# Mutating a minibinder against an acyl-CoA thioester hydrolase

The target was an acyl-CoA thioester hydrolase from Micrococcaceae.

Target sequence: MSGGVFECPVPVRWSDQDANGHVNNARVVTLLEEIRIAAYLAWLDSTPDSGLPRVVRTLTVDFRRAVHHRGALTGRLWVSRIGGSSFVMQHALVQDGIPVVTAEATVVQLEPDHSRSRPLEADLRGILESVHRPGVTAAADARPTTDSTD

Starting binder sequence: DKDIQFSLYLIPYKFSGKEEKMVVILYIRRKGEPEKLIYGKKFDPNSPEEIKKVLEEIIEELKKNGAKKPNKFYYVDKENKELAELFLKELQ

Here is the predicted structure of the unmutated complex.
């Protein structure tokens, strides 16, 4: 079963640029987090601090092209894997129709004291299943059709 | 007060290519501390009742945190100028 994709425009501020006129890589990581926050509000009408803690355990980011502070930037987000206490979120940043950044975050549900993981809550699991695209990664979707063999 | 920043974001979103509600997010950042989300909500930007409720809740959160208005206002694109202008006017 294939789930839906969350999509939103991503604001890039003048202050986000580095000395090279590009969005700083550390700022890109913050933009990815902001996409996740927007998605959680859209899905659960909740904030990161309003329920049981969820943390990013791992984050892998592929900076495929520089992100420019001008030009339309769109974020896309879905879930590629749902575990017992964790799930994997796939992110794509698309600027002017070109995938410029892809990312994969493993998110873990924790106990309130952060001591250990715990099972995903049923309402969260239900929503994650609605956006679940099993095995579909942002990296694979972003590969150009005109690779070196063409 | 100069050591406290309030940032408000208005972000439209789509799910599976379909229209699209709005998310509003309010952050606070105190000097020397990480930025913290203090209010977030999805709402229908075509519903005057939901817009009014969201504005009232934002005003209340600002008051709880010692402010009357956000220091920074970010909206995601200029296509929604009418809504952004309404929020700017009501939160002045």
């Amino acid at each position: 079963m294939s789930g839906g994709v969350f999509e939103c425009p991503v604001p890039v501020r003048w202050s986000d640029q580095d000395a090279n006129g590009h969005v700083n890589n550390a700022r890109v990581v913050t933009l990815l987090e902001e996409i996740r926050i927007a998605a959680y509000l859209a899905w659960l009408d909740s904030t990161p601090d309003s329920g049981l803690p969820r943390v990013v355990r791992t984050l892998t980011v592929d900076f495929r092209r520089a992100v420019h502070h001008r030009g339309a930037l769109t974020g896309r987000l879905w879930v590629s894997r749902i575990g017992g206490s964790s799930f994997v979120m796939q992110h794509a940043l698309v600027q002017d129709g070109i995938p410029v950044v892809t990312a994969e975050a493993t998110v873990v549900q924790l106990e309130p004291d952060h001591s250990r993981s715990r099972p995903l809550e049923a309402d969260l699991r239900g929503i994650l299943e609605s956006v679940h695209r099993p095995g579909v990664t942002a990296a694979a979707d972003a590969r150009p059709t005109t690779d070196s063999t063409d | 007060d100069k050591d406290i920043q309030f940032s408000l974001y208005l972000i439209p979103y789509k799910f599976s290519g379909k229209e699209e509600k709005m998310v509003v997010i309010l952050y606070i950042r105190r000097k020397g501390e990480p930025e913290k989300l203090i209010y977030g909500k999805k709402f229908d930007p075509n519903s005057p009742e939901e817009i009014k409720k969201v504005l009232e809740e934002i005003i209340e959160e600002l008051k709880k945190n010692g402010a009357k208005k956000p220091n920074k206002f970010y909206y995601v694109d200029k296509e929604n100028k009418e809504l952004a202008e309404l929020f700017l006017k009501e939160l002045q």

Every structure and binding outcome described here was predicted by computation, and none was measured.

## Y9H, K14F, K36R and K42E

Predicted binding was far weaker than for the starting design, and the mutant could not be placed reliably on the target. Binder Y9 had lain against target P11 and R13, while binder K42 had hydrogen-bonded to the target's A42 backbone and to D45. A glutamate beside that aspartate may have been repelled, although any of the four mutations could have contributed.

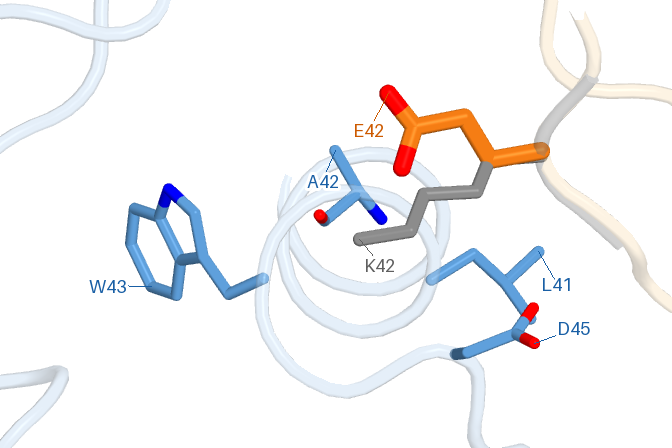
K42E overlaid on the earlier pose near target A42, W43 and D45, with the old side chain gray, the new one orange and target residues blue. Dashes in these pictures mark polar contacts in a single prediction; a bond that most other predictions lack is treated as absent in the text.

## Y13N, K14L, I25A and Y27E

These mutations were expected to hurt greatly, and no dependable complex emerged. Binder Y13 had rested on target F6 and A42, and binder I25 on target L41. Asparagine and alanine offer much less nonpolar surface, which probably weakened this packing. Y27E also put an acid near target E34.

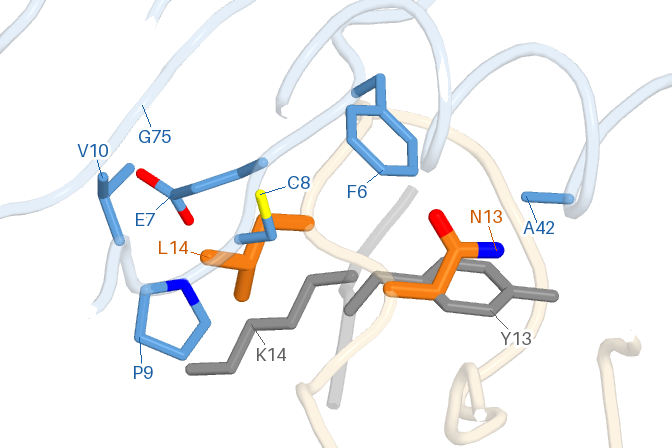
K14L and Y13N overlaid on the earlier pose near target F6, E7 and A42.

## S16A, L37I and K42R

Predicted binding was improved, and this mutant became the working design. Binder R42 kept the lysine's contacts and added a hydrogen bond to the backbone of target W43, plausibly because arginine has more hydrogen-bond donors. Binder I37 retained contact with target T47 and also reached the target's own I37. The gain came despite S16A losing a backbone hydrogen bond to target V5, and no single mutation could be credited.

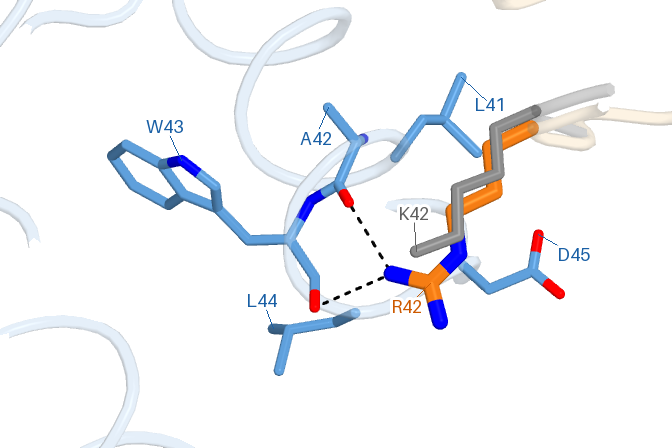
K42R beside target A42, W43 and D45.

## A16F, V23L, I25K and R42A

This mutant was expected to reduce affinity sharply. R42A gave up the hydrogen bonds to target A42, W43 and D45, and V23L lost contact with target A42. Binder F16 reached target G4 and S130, and binder K25 formed a salt bridge with target E34, but these additions apparently did not make up for the losses.

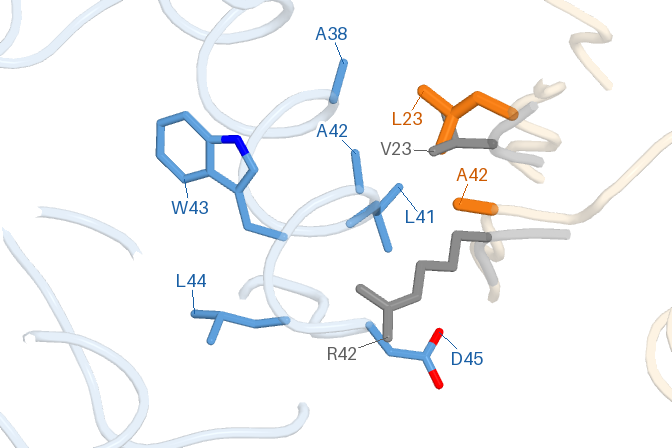
R42A and V23L near target A38, L41, A42 and D45.

## I11M, V23L, G40F and Y74W

Predicted binding was reduced. I11M lost packing against target C8, V23L again lost target A42, and Y74W left only a glancing contact with target R13. Binder F40 covered target L41 and D45 through T47, but the salt bridge from binder K41 to target D45 disappeared. The added ring may have disturbed an already well-fitted region.

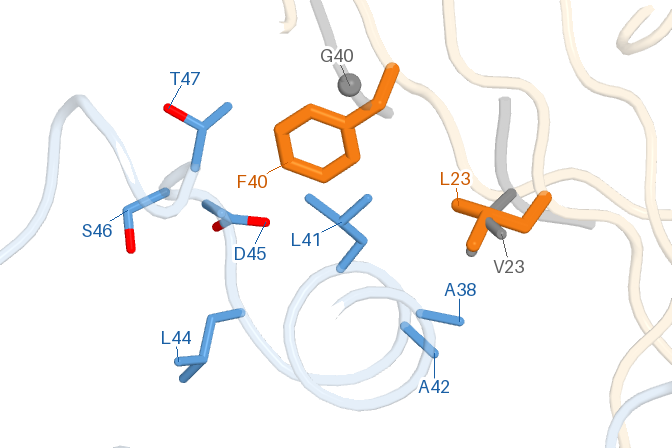
G40F and V23L near target A38, L41, D45 and T47.

## S7E, F15W and V76M

These mutations were expected to enhance affinity, and all three entered the working design. Binder F15 had touched target G4 and V131, whereas W15 lay against target W43 and I127 and hydrogen-bonded to S130. Tryptophan's broad ring and NH donor seemed suited to this mostly nonpolar patch, though its effect was not isolated. Binder M76 kept the valine's contacts with target P9 and P11, and binder E7 had no persistent partner.

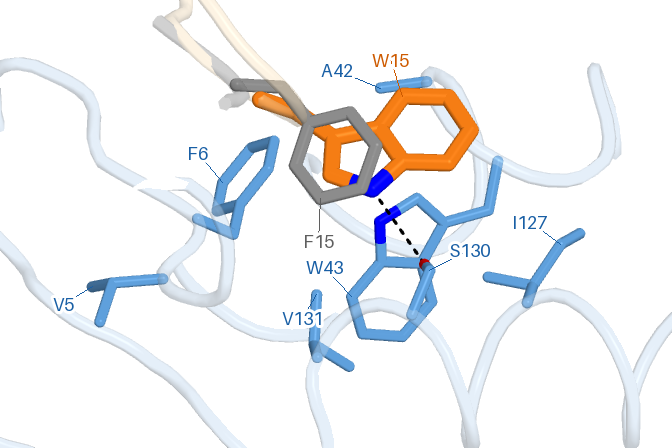
F15W among target W43, I127, S130 and V131.

## I11F, K36N and Y74N

Predicted binding fell steeply. Binder F11 kept target C8 and P9 and added A38, but Y74N abandoned target R13, and K36N lost a faint contact with target D49. Removing the tyrosine ring from R13 was a plausible cause, and a new salt bridge from binder E35 to that arginine did not rescue the mutant.

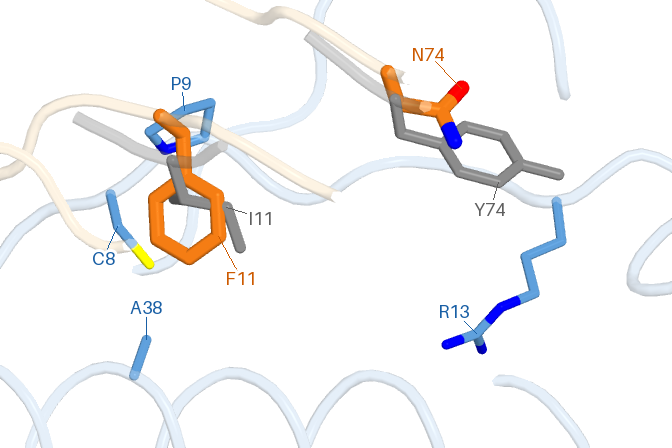
I11F and Y74N near target C8, P9, R13 and A38.

## Y9E, M76E and L91I

This combination was expected to hurt. Binder E9 traded packing on target P11 and R13 for a salt bridge with R13, while also sitting near the like charge of target E34. M76E largely withdrew from target P9 and P11, whose rings probably suit a nonpolar neighbor better. L91I lay outside the interface.

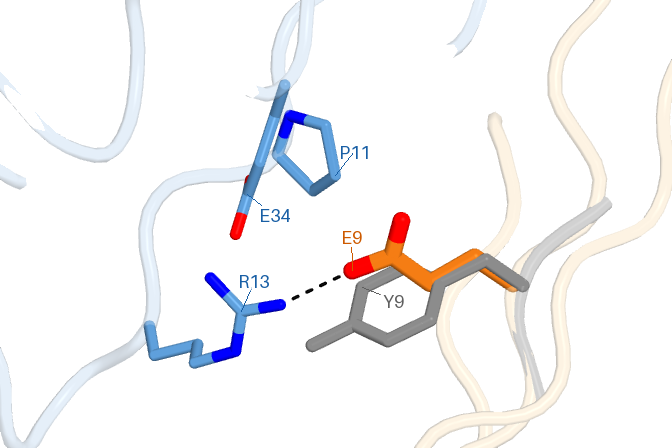
Y9E near target P11, R13 and E34.

## A16F, K36V and Y74V

Predicted binding was much weaker. Binder F16 again reached target G4 and S130, and K36V lost the marginal contact with target D49. Y74V left target R13 and only grazed P11. As with Y74N, the result suggested that a short side chain could not replace the tyrosine.

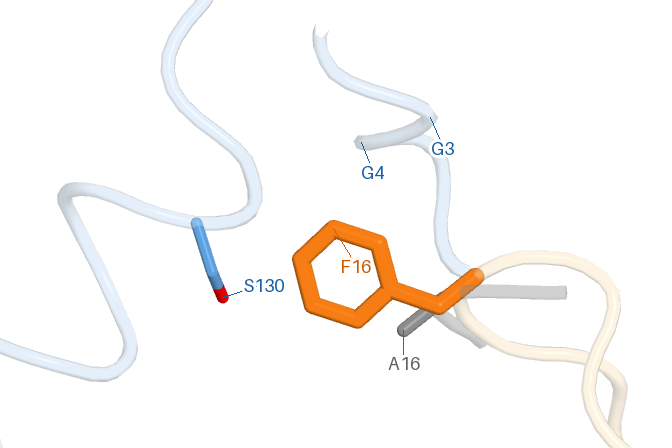
A16F beside target G3, G4 and S130.

## Y9W, V23F and M76F

These larger rings were expected to reduce affinity greatly. Binder W9 preserved the tyrosine's contacts and binder F76 added target V10, but V23F lost target A42. Elsewhere, binder I11 parted from target C8, and binder Y74 from target R13. The extra bulk may have pushed neighboring residues out of position.

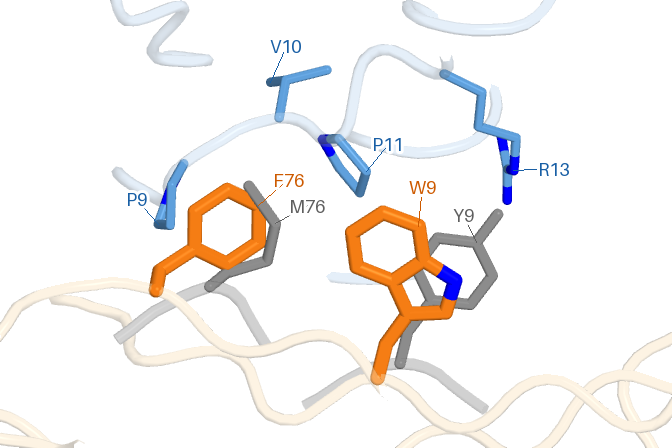
M76F and Y9W along target P9, V10, P11 and R13.

## I11V, W15Y, V23P and E35F

Predicted binding was greatly reduced, with no trustworthy placement on the target. I11V and W15Y shrank side chains that had met target C8 and P9, and target W43 and I127, respectively. V23P put proline, which lacks a backbone NH, into a binder strand and may have distorted the sheet. Removing an acid near target E34 through E35F did not compensate.

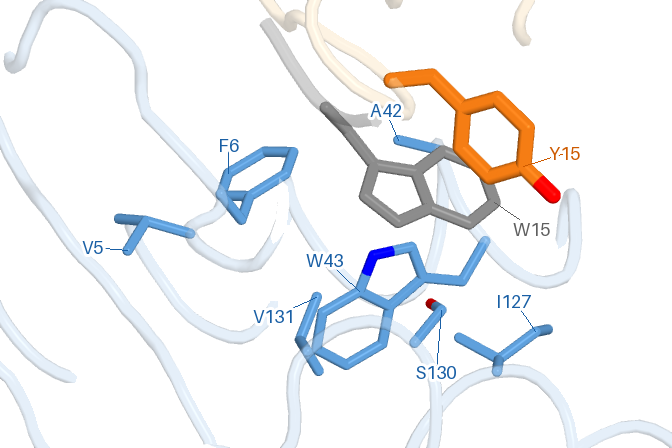
W15Y overlaid on the earlier pose near target W43, I127 and S130.

## I11Y, Y13E, V24T and I25K

This mutant was expected to bind far more weakly, and its position on the target was uncertain. Y13E placed a charge where the ring had met target F6 and A42, and I25K placed another by target L41. Burying charges against nonpolar groups is costly, which offered a likely explanation.

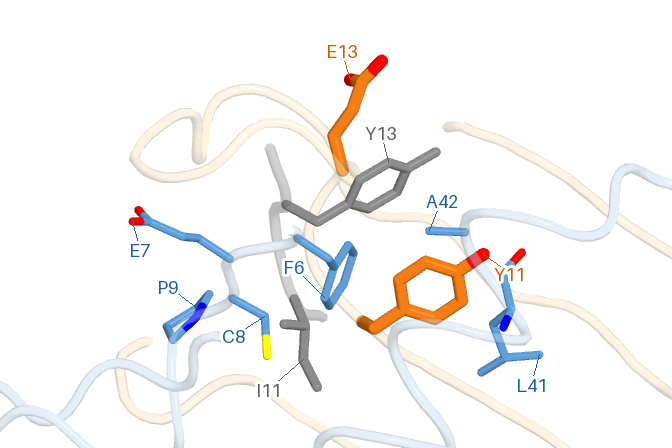
I11Y and Y13E near target F6, C8, P9 and A42.

## W15H, K36N and R42I

A large loss of affinity was predicted, and no reliable binding arrangement was found. Histidine offered less surface than binder W15 had presented to target W43 and I127. An isoleucine side chain could not reproduce binder R42's hydrogen bonds to the target backbone. Two anchors were therefore probably weakened together.

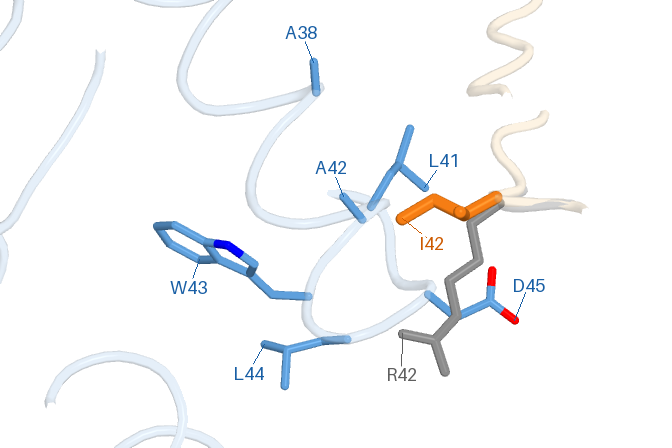
R42I overlaid on the earlier pose near target A42, W43 and D45.

## Y9W, A16R, I37T and K41L

These mutations were expected to hurt severely. K41L removed the salt bridge to target D45, and I37T reduced the packing on target I37, T47 and P48 to light contact at most. Binder R16 merely brushed target S130. Binder W9 added contact with target E34, but the losses along the binder's third strand seemed to matter more.

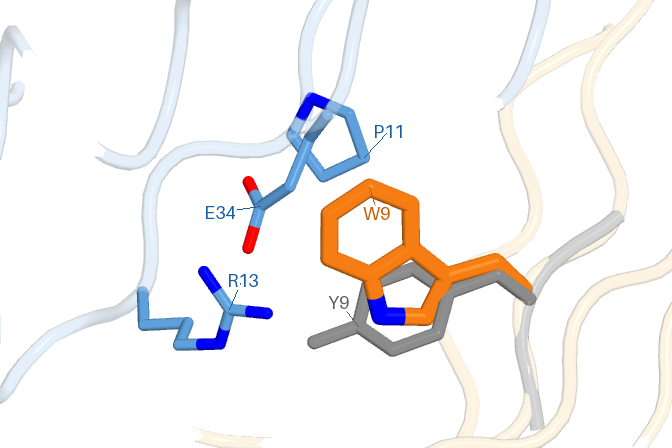
Y9W beside target P11, R13 and E34.

## I11V, Y13F, R42E and M76E

Predicted binding was far weaker, and the complex could not be modelled with confidence. R42E reversed the charge beside target D45, and M76E again set an acid by target P9 and P11. Both were plausible causes, so little could be concluded about the milder I11V and Y13F.

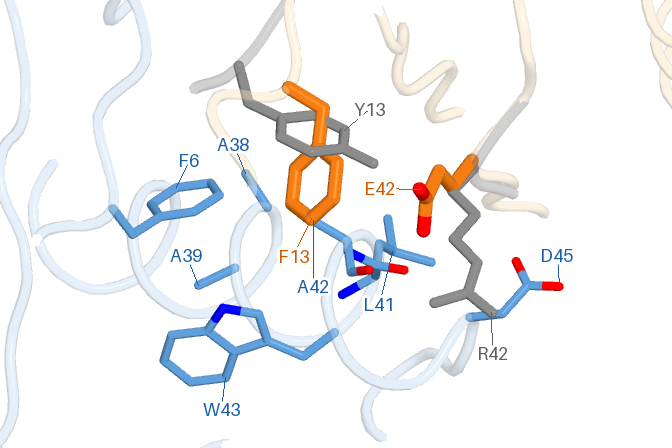
R42E and Y13F overlaid on the earlier pose near target F6, A42 and D45.

## Y9L, E19K, M22S and K72E

Predicted binding was stronger, and this mutant became the working design. Binder L9 kept target P11 but released R13, while the other three mutated residues made no lasting target contact. Binder E7 formed a salt bridge with target R13, and binder Y27 hydrogen-bonded to target E34. Leucine may have preserved nonpolar packing while leaving room around the arginine. However, the same bridge had appeared in several mutants with weaker predicted binding, so it could not alone explain the gain.

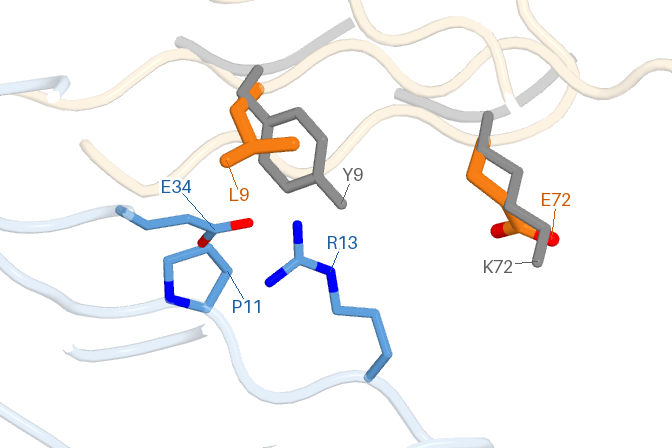
Y9L and K72E near target P11, R13 and E34.

## The resulting design

The best design carried S7E, Y9L, F15W, S16A, E19K, M22S, L37I, K42R, K72E and V76M. Its interface was modelled with confidence, and its predicted binding was far stronger than that of the starting design.

Final binder sequence: DKDIQFELLLIPYKWAGKKEKSVVILYIRRKGEPEKIIYGKRFDPNSPEEIKKVLEEIIEELKKNGAKKPNEFYYMDKENKELAELFLKELQ

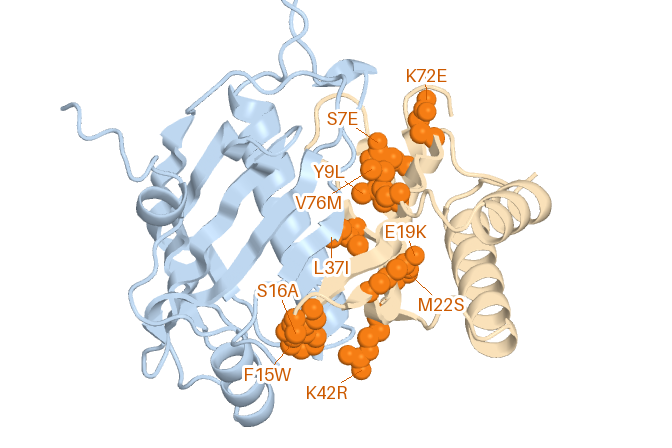
The whole final complex, with the target pale blue, the binder pale orange and side chains that differ from the start as orange spheres.

## What the predictions favored

Because mutations came in groups, these preferences were inferences. Along the target's F6 to P11 stretch, the predictions favored nonpolar packing from binder L9, I11, P12, Y13 and M76, with a backbone hydrogen bond from binder K14 to target E7. They also favored the broad ring of binder W15 against target W43 and V131, and binder Y74 and E7 beside target R13.

On the target helix bearing A38, L41 and A42, compact hydrophobic side chains at binder V23 and I25 fared best, with binder I37 reaching the following loop. Near target D45, the predictions favored positive charge: binder K41 for the salt bridge, and binder R42 for hydrogen bonds to the target backbone.

The changes to avoid were acids at binder positions 13, 42 and 76, lysine at 25, loss of the basic side chain at 41 or 42, short side chains at 74, and extra bulk at 9, 11, 16 or 23. New contacts rarely came with better predicted binding when established ones were lost.